# Minibinder variants against cytidine deaminase

The target is cytidine deaminase from Eurotiomycetidae.

Target sequence: MSSQLSATELQTLSSAAIGAKEAAHCPYSKFRVGACLLTEEGEFIVGANVENVSYPVGVCAERCAFSTAVVAGHKNFKAIAVATDIVPGASPCGMCRQFMREFCTPSFPVYMYGGDGKYTVKTMGELLPDSFGPNDLPR

Starting binder sequence: GYASEEEYREYIASLARSSDRLSKLRRLYRRQGREDSPLLQRARRLLREIFRQEPADKAAIREFNRMVRELARRL

Folding the sequences together gives this model.
């Protein structure tokens, strides 16, 4: 069960992720994605998708948030919220799931908000079962 | 307490904006060698305390928002 966030923490996280959609650079798809990552230190770090005309070059909101947090020195995380405009809310793509896996325990909750403000929640373990992780590399 | 659901949402939205701003300010302070600023550390502690009370205390949110504005002014 991933209910370690207080109601205020969750609502703050979701409000930040929903608001972060405004920062998206998505002129090609018009598909805004906002994200907010909550660190173990209690900091809220937003991201938004940054599209490129060559789509594979683009960076998703989740990766923006995690990259920002890691460069800032954070190593442990409590939760992420991801907000899109569609209903029901979109889940992270496979590349984003693998990226998050690097920094997250299997119990790490991912809150997925749709355009109607409703959410579903899944853990990293549910989103990416039997995943390749840091402990899988030879020493 | 909160007088309405709308008031509550407005306070939470302000908290979210200030929390994001604090994260950005901390990075700038770090680049300037000021990560140990007492005001920065107090703001981070107050944010954690805000999440210990349900519902969040309005005065604590206002004070947190004020601290974040002050941190910005000190850049």
């Amino acid at each position: 069960m991933s209910s370690q966030l207080s109601a205020t923490e969750l609502q703050t996280l979701s409000s930040a992720a929903i608001g972060a959609k405004e920062a998206a650079h998505c002129p090609y798809s018009k598909f805004r994605v906002g994200a907010c990552l909550l660190t173990e230190e209690g900091e809220f770090i937003v991201g938004a998708n940054v599209e490129n005309v060559s789509y594979p070059v683009g960076v998703c909101a989740e990766r923006c948030a995690f990259s920002t947090a890691v460069v800032a020195g954070h190593k442990n995380f409590k939760a992420i919220a991801v907000a899109t405009d569609i209903v029901p809310g979109a889940s992270p793509c496979g590349m984003c799931r693998q990226f998050m896996r690097e920094f997250c325990t299997p119990s790490f909750p991912v809150y997925m908000y749709g355009g109607d403000g409703k959410y579903t929640v899944k853990t990293m373990g549910e989103l990416l079962p039997d995943s390749f992780g840091p402990n899988d590399l030879p020493r | 307490g909160y007088a309405s659901e709308e008031e509550y949402r407005e306070y939470i939205a302000s908290l979210a904006r200030s929390s994001d701003r604090l994260s950005k300010l901390r990075r700038l302070y770090r680049r300037q060698g000021r990560e140990d600023s007492p005001l920065l550390q107090r703001a981070r502690r107050l944010l954690r305390e805000i999440f210990r009370q349900e519902p969040a205390d309005k005065a604590a949110i206002r004070e947190f928002n004020r601290m974040v504005r002050e941190l910005a002014r000190r850049l």

All structures and binding outcomes here are computed predictions, not measurements.

1. Calculations indicate that changing binder phenylalanine 51 to tyrosine disfavors complex formation. The substitution adds a hydroxyl to an aromatic ring in helix 2. Neither the starting binder nor the mutant can be placed reliably on the target, so contacts cannot explain the result. The starting binder remains the incumbent, the best design so far.

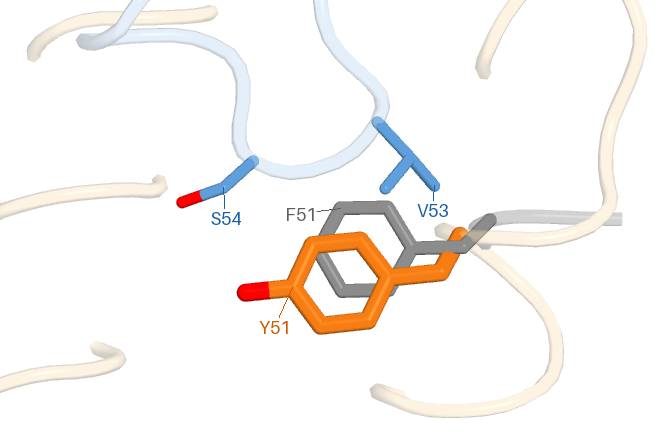
Phenylalanine 51 to tyrosine near target Val53 and Ser54, with the old binder laid onto the new pose, the old side chain gray, the new one orange and target residues blue. Throughout, dashed lines are the polar contacts of just the one model drawn; the discussion ignores those that don't recur across predictions.

2. Consider arginine 26 to phenylalanine, in binder helix 1. Relative to the incumbent, predicted affinity is lowered. A flexible, charged side chain gives way to a hydrophobic ring, but the binding geometry is uncertain with either, and the cause stays open. Arg26 is kept.

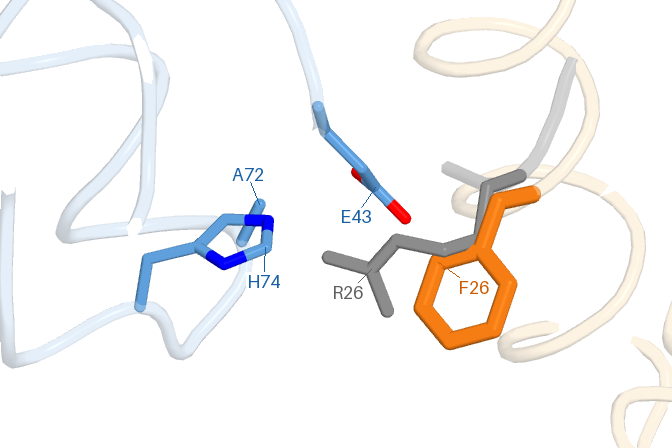
Arginine 26 to phenylalanine, with target Glu43, Ala72 and His74.

3. For leucine 47 to arginine, in binder helix 2, the predicted binding verdict is favorable. The binder had no well-defined placement and now has one, in which Arg47 forms a salt bridge with target Glu43 and a hydrogen bond to the backbone of target Gly42. Arginine offers both positive charge and hydrogen bond donors, which probably help locate the binder against this acidic strand. The mutant becomes the incumbent.

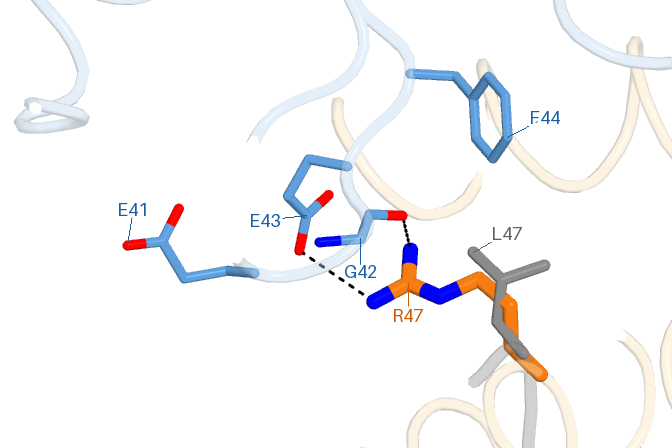
Leucine 47 to arginine, with target Glu41, Gly42, Glu43 and Phe44.

4. Calculations indicate that aspartate 20 to valine, in binder helix 1, strongly favors complex formation. Both side chains rest against target Val46, but valine gives that nonpolar residue a matching partner and likely avoids the cost of stripping water from a carboxylate. Elsewhere, the backbone of binder Phe51 gains a hydrogen bond to target Ser6, and binder Glu54 loses its packing against target Thr8. Val20 is carried forward with Arg47.

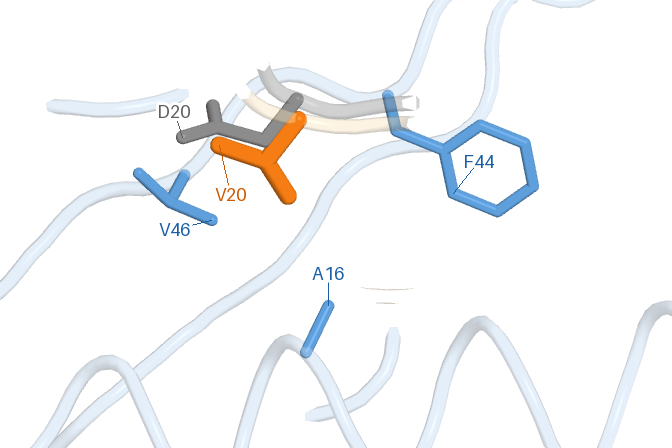
Aspartate 20 to valine, with target Ala16, Phe44 and Val46.

5. Consider valine 20 to tyrosine at the same binder position. Predicted affinity falls far below the incumbent's. Tyrosine still meets target Val46, but binder Arg27 no longer lies against target Ala72. The large ring may push this part of helix 1 away. Taken with aspartate, it suggests that the site suits a side chain both compact and nonpolar. Val20 stays.

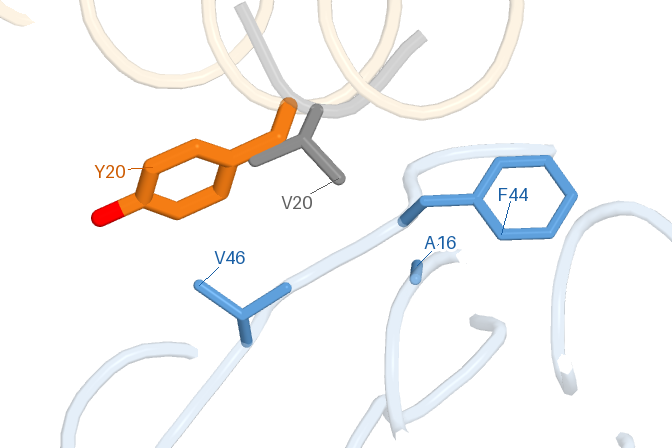
Valine 20 to tyrosine, with target Ala16, Phe44 and Val46.

6. For isoleucine 12 to alanine, in binder helix 1, the computed binding verdict is unfavorable. Alanine keeps the contact with target Gln11, but binder Ala16 parts from target Ser15 and Ala16, and the backbone of binder Phe51 loses its bond to target Ser6. New packing on target Ser6, Glu43 and Phe44 does not make up the difference. Isoleucine's bulk may help seat helix 1 against the target helix, and Ile12 is retained.

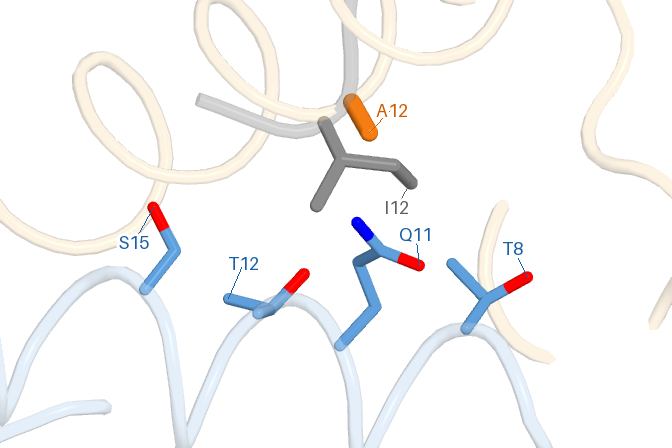
Isoleucine 12 to alanine, with target Thr8, Gln11, Thr12 and Ser15.

7. Calculations indicate that changing binder isoleucine 12 to asparagine disfavors complex formation. Asparagine also touches target Gln11, yet binder Ala16 again leaves target Ser15 and Ala16, and binder Tyr8 stops packing against target Gln11. Contacts are added at target Glu43, Phe44 and Thr68. Since a small residue and a polar one loosen the same patch, isoleucine's nonpolar bulk seems to matter. The incumbent stands.

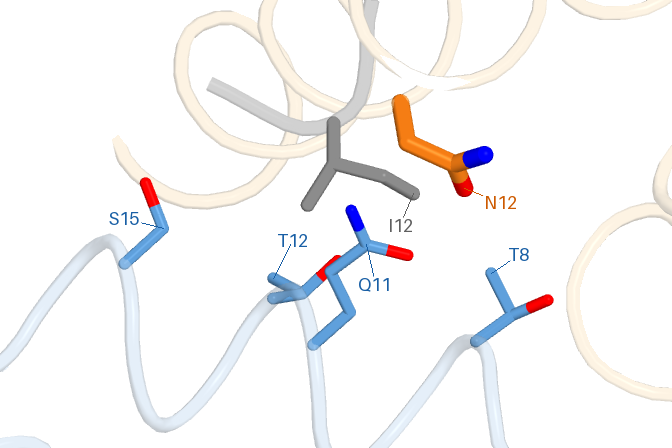
Isoleucine 12 to asparagine, with target Thr8, Gln11, Thr12 and Ser15.

8. Consider glutamate 54 to valine, in the binder loop after helix 2. Predicted affinity is sharply lowered relative to the incumbent. Glutamate hydrogen bonds to target Ser6 and to the side chain and backbone of target Thr8, while resting against target Ala7. Valine makes no lasting contact. A carboxylate suits the hydroxyls and exposed backbone amides at the start of a helix, so losing it probably removes an anchor. Glu54 is kept.

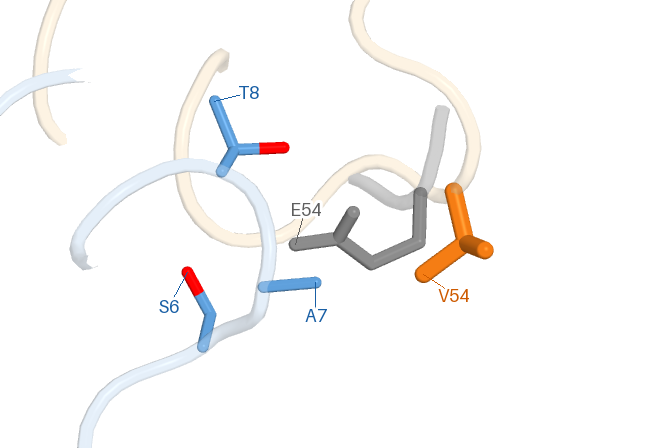
Glutamate 54 to valine, with target Ser6, Ala7 and Thr8.

9. For binder glutamate 54 to histidine, the predicted binding verdict is strongly unfavorable. Whereas glutamate engages target Ser6, Ala7 and Thr8, this mutant cannot be positioned on the target with any certainty. Histidine can form hydrogen bonds, so polarity alone appears insufficient, and glutamate's charge or reach may be what counts. The incumbent is unchanged.

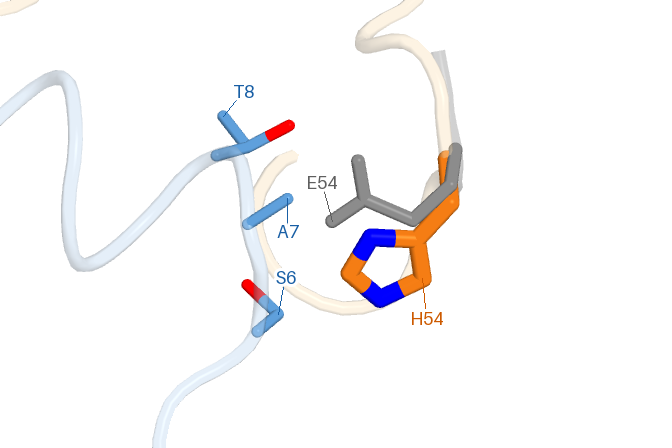
Glutamate 54 to histidine, with the mutant laid onto the earlier design's pose beside target Ser6, Ala7 and Thr8.

10. Calculations indicate that tyrosine 8 to phenylalanine, in binder helix 1, is about neutral toward complex formation. The ring still lies against target Gln11, and the hydrogen bond to that residue, lost with the hydroxyl, seems dispensable. Target Thr8 also trades its hydrogen bonds with binder Glu54 for bonding to the backbone of binder Gln53. The incumbent keeps Tyr8.

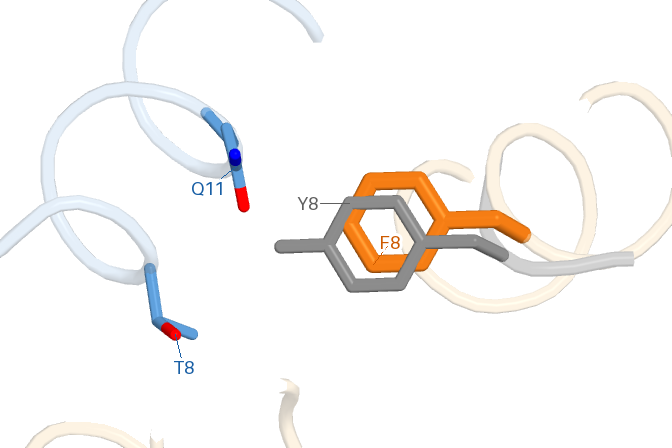
Tyrosine 8 to phenylalanine, with target Thr8 and Gln11.

11. Consider alanine 13 to tyrosine, in binder helix 1. Predicted affinity is neither clearly raised nor lowered. Either residue only grazes target Ser15, although the mutant adds packing between binder Glu54 and target Thr8. The position probably lies at the rim of the interface, where a large ring has room but little to grip. Ala13 stays.

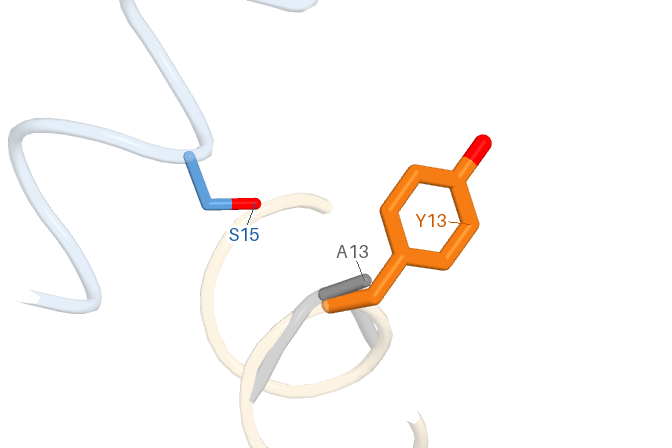
Alanine 13 to tyrosine, with target Ser15.

12. For phenylalanine 51 to leucine, in binder helix 2, the computed binding verdict is favorable. Leucine sits among the same target residues, Thr8, Glu9, Thr12 and Phe44, and its backbone still bonds to target Ser6. Binder Leu15 now packs against target Thr12, and binder Ser23 against target Phe44. Target Thr8 switches its hydrogen bonding from binder Glu54 to the backbone of binder Gln53, as it does without benefit in mutant 10. The gain may therefore come from a smaller side chain letting helix 1 settle closer, which would also fit tyrosine's poorer showing here. This mutant becomes the incumbent.

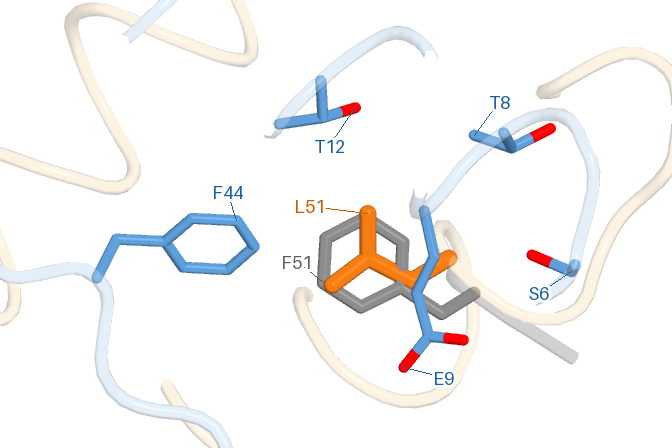
Phenylalanine 51 to leucine, with target Ser6, Thr8, Glu9, Thr12 and Phe44.

13. Calculations indicate that arginine 26 to glycine, in binder helix 1, is roughly neutral toward complex formation. The salt bridge with target Glu43 disappears, glycine makes no persistent contact, and binder Ser23 loses its packing against target Phe44. The bridge may be redundant because binder Arg44 and Arg47 also pair with that glutamate. The substitution is not carried forward.

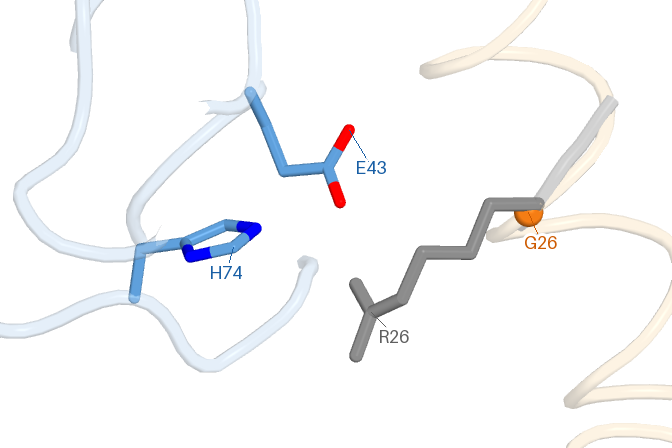
Arginine 26 to glycine, with target Glu43 and His74.

14. Consider isoleucine 50 to tyrosine, in binder helix 2. Relative to the incumbent, modelled affinity is lowered. Both residues make only glancing contact with target Thr8, so direct interactions explain little. Binder Leu15 does lose touch with target Thr12, which hints that the ring disturbs how the binder's helices sit together. Ile50 is retained.

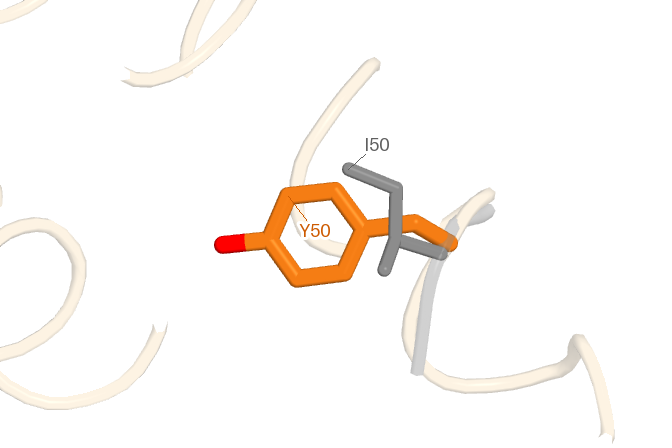
Isoleucine 50 to tyrosine, with no target residue near enough to be drawn.

15. For binder arginine 26 to histidine, the predicted binding verdict is neutral. A hydrogen bond to target Glu43 replaces the salt bridge, and the other contacts hold. As with glycine, this suggests that the interface does not depend on a positive charge at this position. The incumbent keeps Arg26.

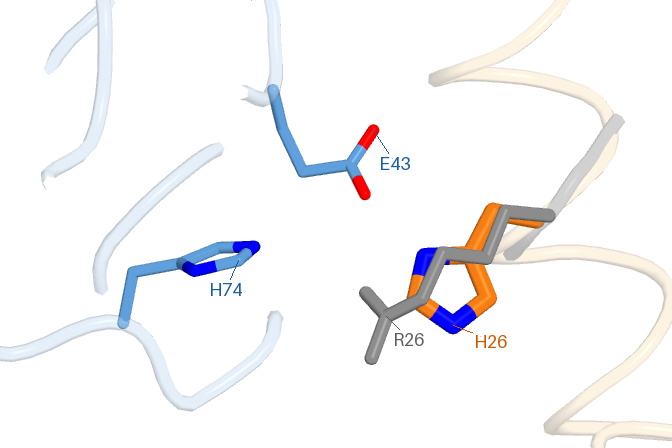
Arginine 26 to histidine, with target Glu43 and His74.

16. Calculations indicate that glutamine 53 to lysine, in the binder loop, leaves complex formation about as favorable as before. Each residue hydrogen bonds to target Thr8 through its own backbone, which likely explains why the side chain makes little difference. Gln53 stays.

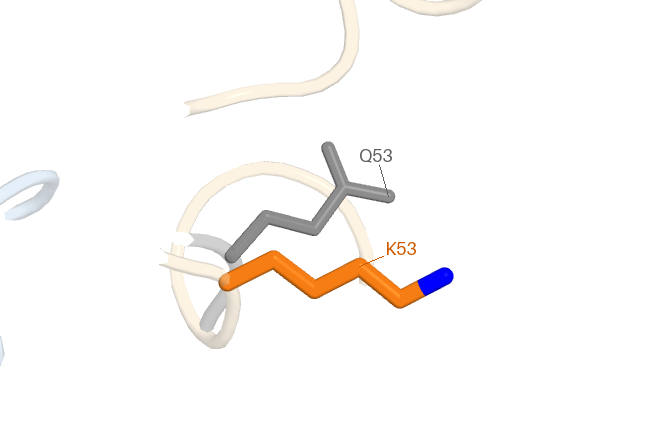
Glutamine 53 to lysine, with no target residue near enough to be drawn.

17. Consider tyrosine 8 to arginine, in binder helix 1. Predicted affinity is about level with the incumbent's. Arginine keeps a hydrogen bond to target Gln11 but gives up the ring's packing, the reverse of phenylalanine in mutant 10. Either interaction may suffice, or the position may contribute little. Tyr8 is kept.

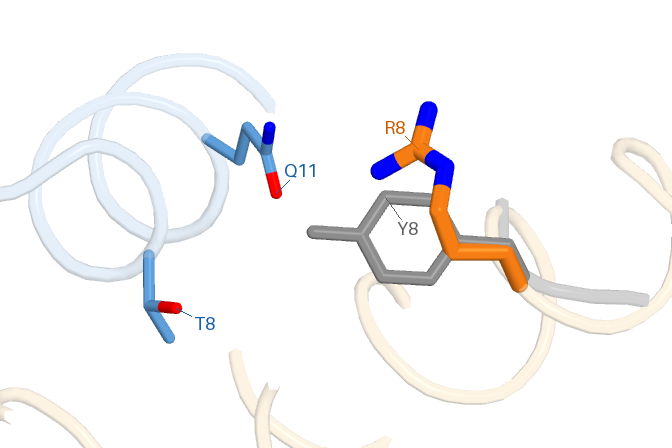
Tyrosine 8 to arginine, with target Thr8 and Gln11.

18. For arginine 47 to tryptophan, in binder helix 2, the computed binding verdict is unfavorable. Tryptophan lies against target Gly42 and Phe44 but lacks arginine's salt bridge with target Glu43 and its bond to the target Gly42 backbone. Binder Leu51 also comes away from target Thr8 and Phe44, and binder Ser23 stops packing against the latter. As with the original leucine, hydrophobic surface seems a poor replacement for polar pairing, and the bulky ring may crowd its neighbors. Arg47 stays.

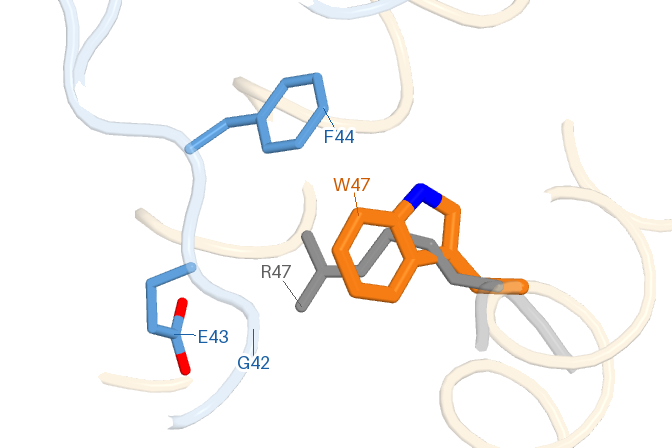
Arginine 47 to tryptophan, with target Gly42, Glu43 and Phe44.

The best design overall is mutant 12, which combines leucine 47 to arginine, aspartate 20 to valine and phenylalanine 51 to leucine. It is predicted to bind far better than the starting binder, and its interface is modelled with confidence.

Final binder sequence: GYASEEEYREYIASLARSSVRLSKLRRLYRRQGREDSPLLQRARRLRREILRQEPADKAAIREFNRMVRELARRL

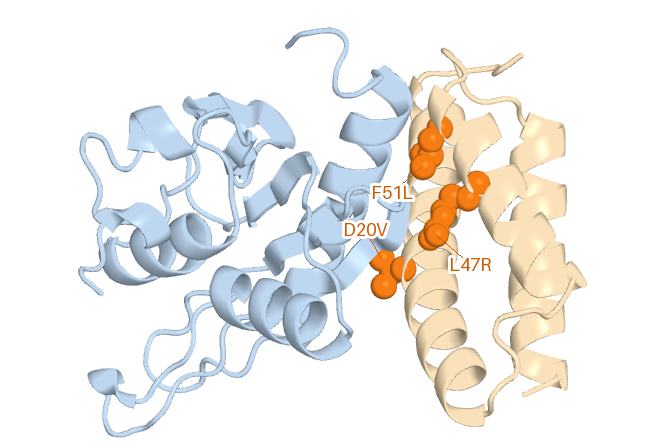
The whole final complex, with the target pale blue, the binder pale orange and the side chains that differ from the start shown as orange spheres.

Against this target, the predictions favor charged anchors combined with modestly sized nonpolar side chains. Arginine at binder position 47 pairs with target Glu43 and the Gly42 backbone, while glutamate at binder position 54 meets the start of the target helix around Ser6 and Ala7. The preferred nonpolar residues are binder Val20 against target Val46, binder Leu51 among target Thr8, Glu9, Thr12 and Phe44, and binder Ile12 against target Gln11. Binder positions 8, 13 and 53 tolerate the substitutions tried, and position 26 accepts glycine or histidine, although phenylalanine there fares worse in the starting binder.

The predictions weigh most heavily against aspartate or tyrosine at binder position 20 and valine or histidine at 54. They also disfavor alanine or asparagine at 12, hydrophobic residues at 47, and aromatic rings in place of the branched aliphatic side chains at 50 and 51.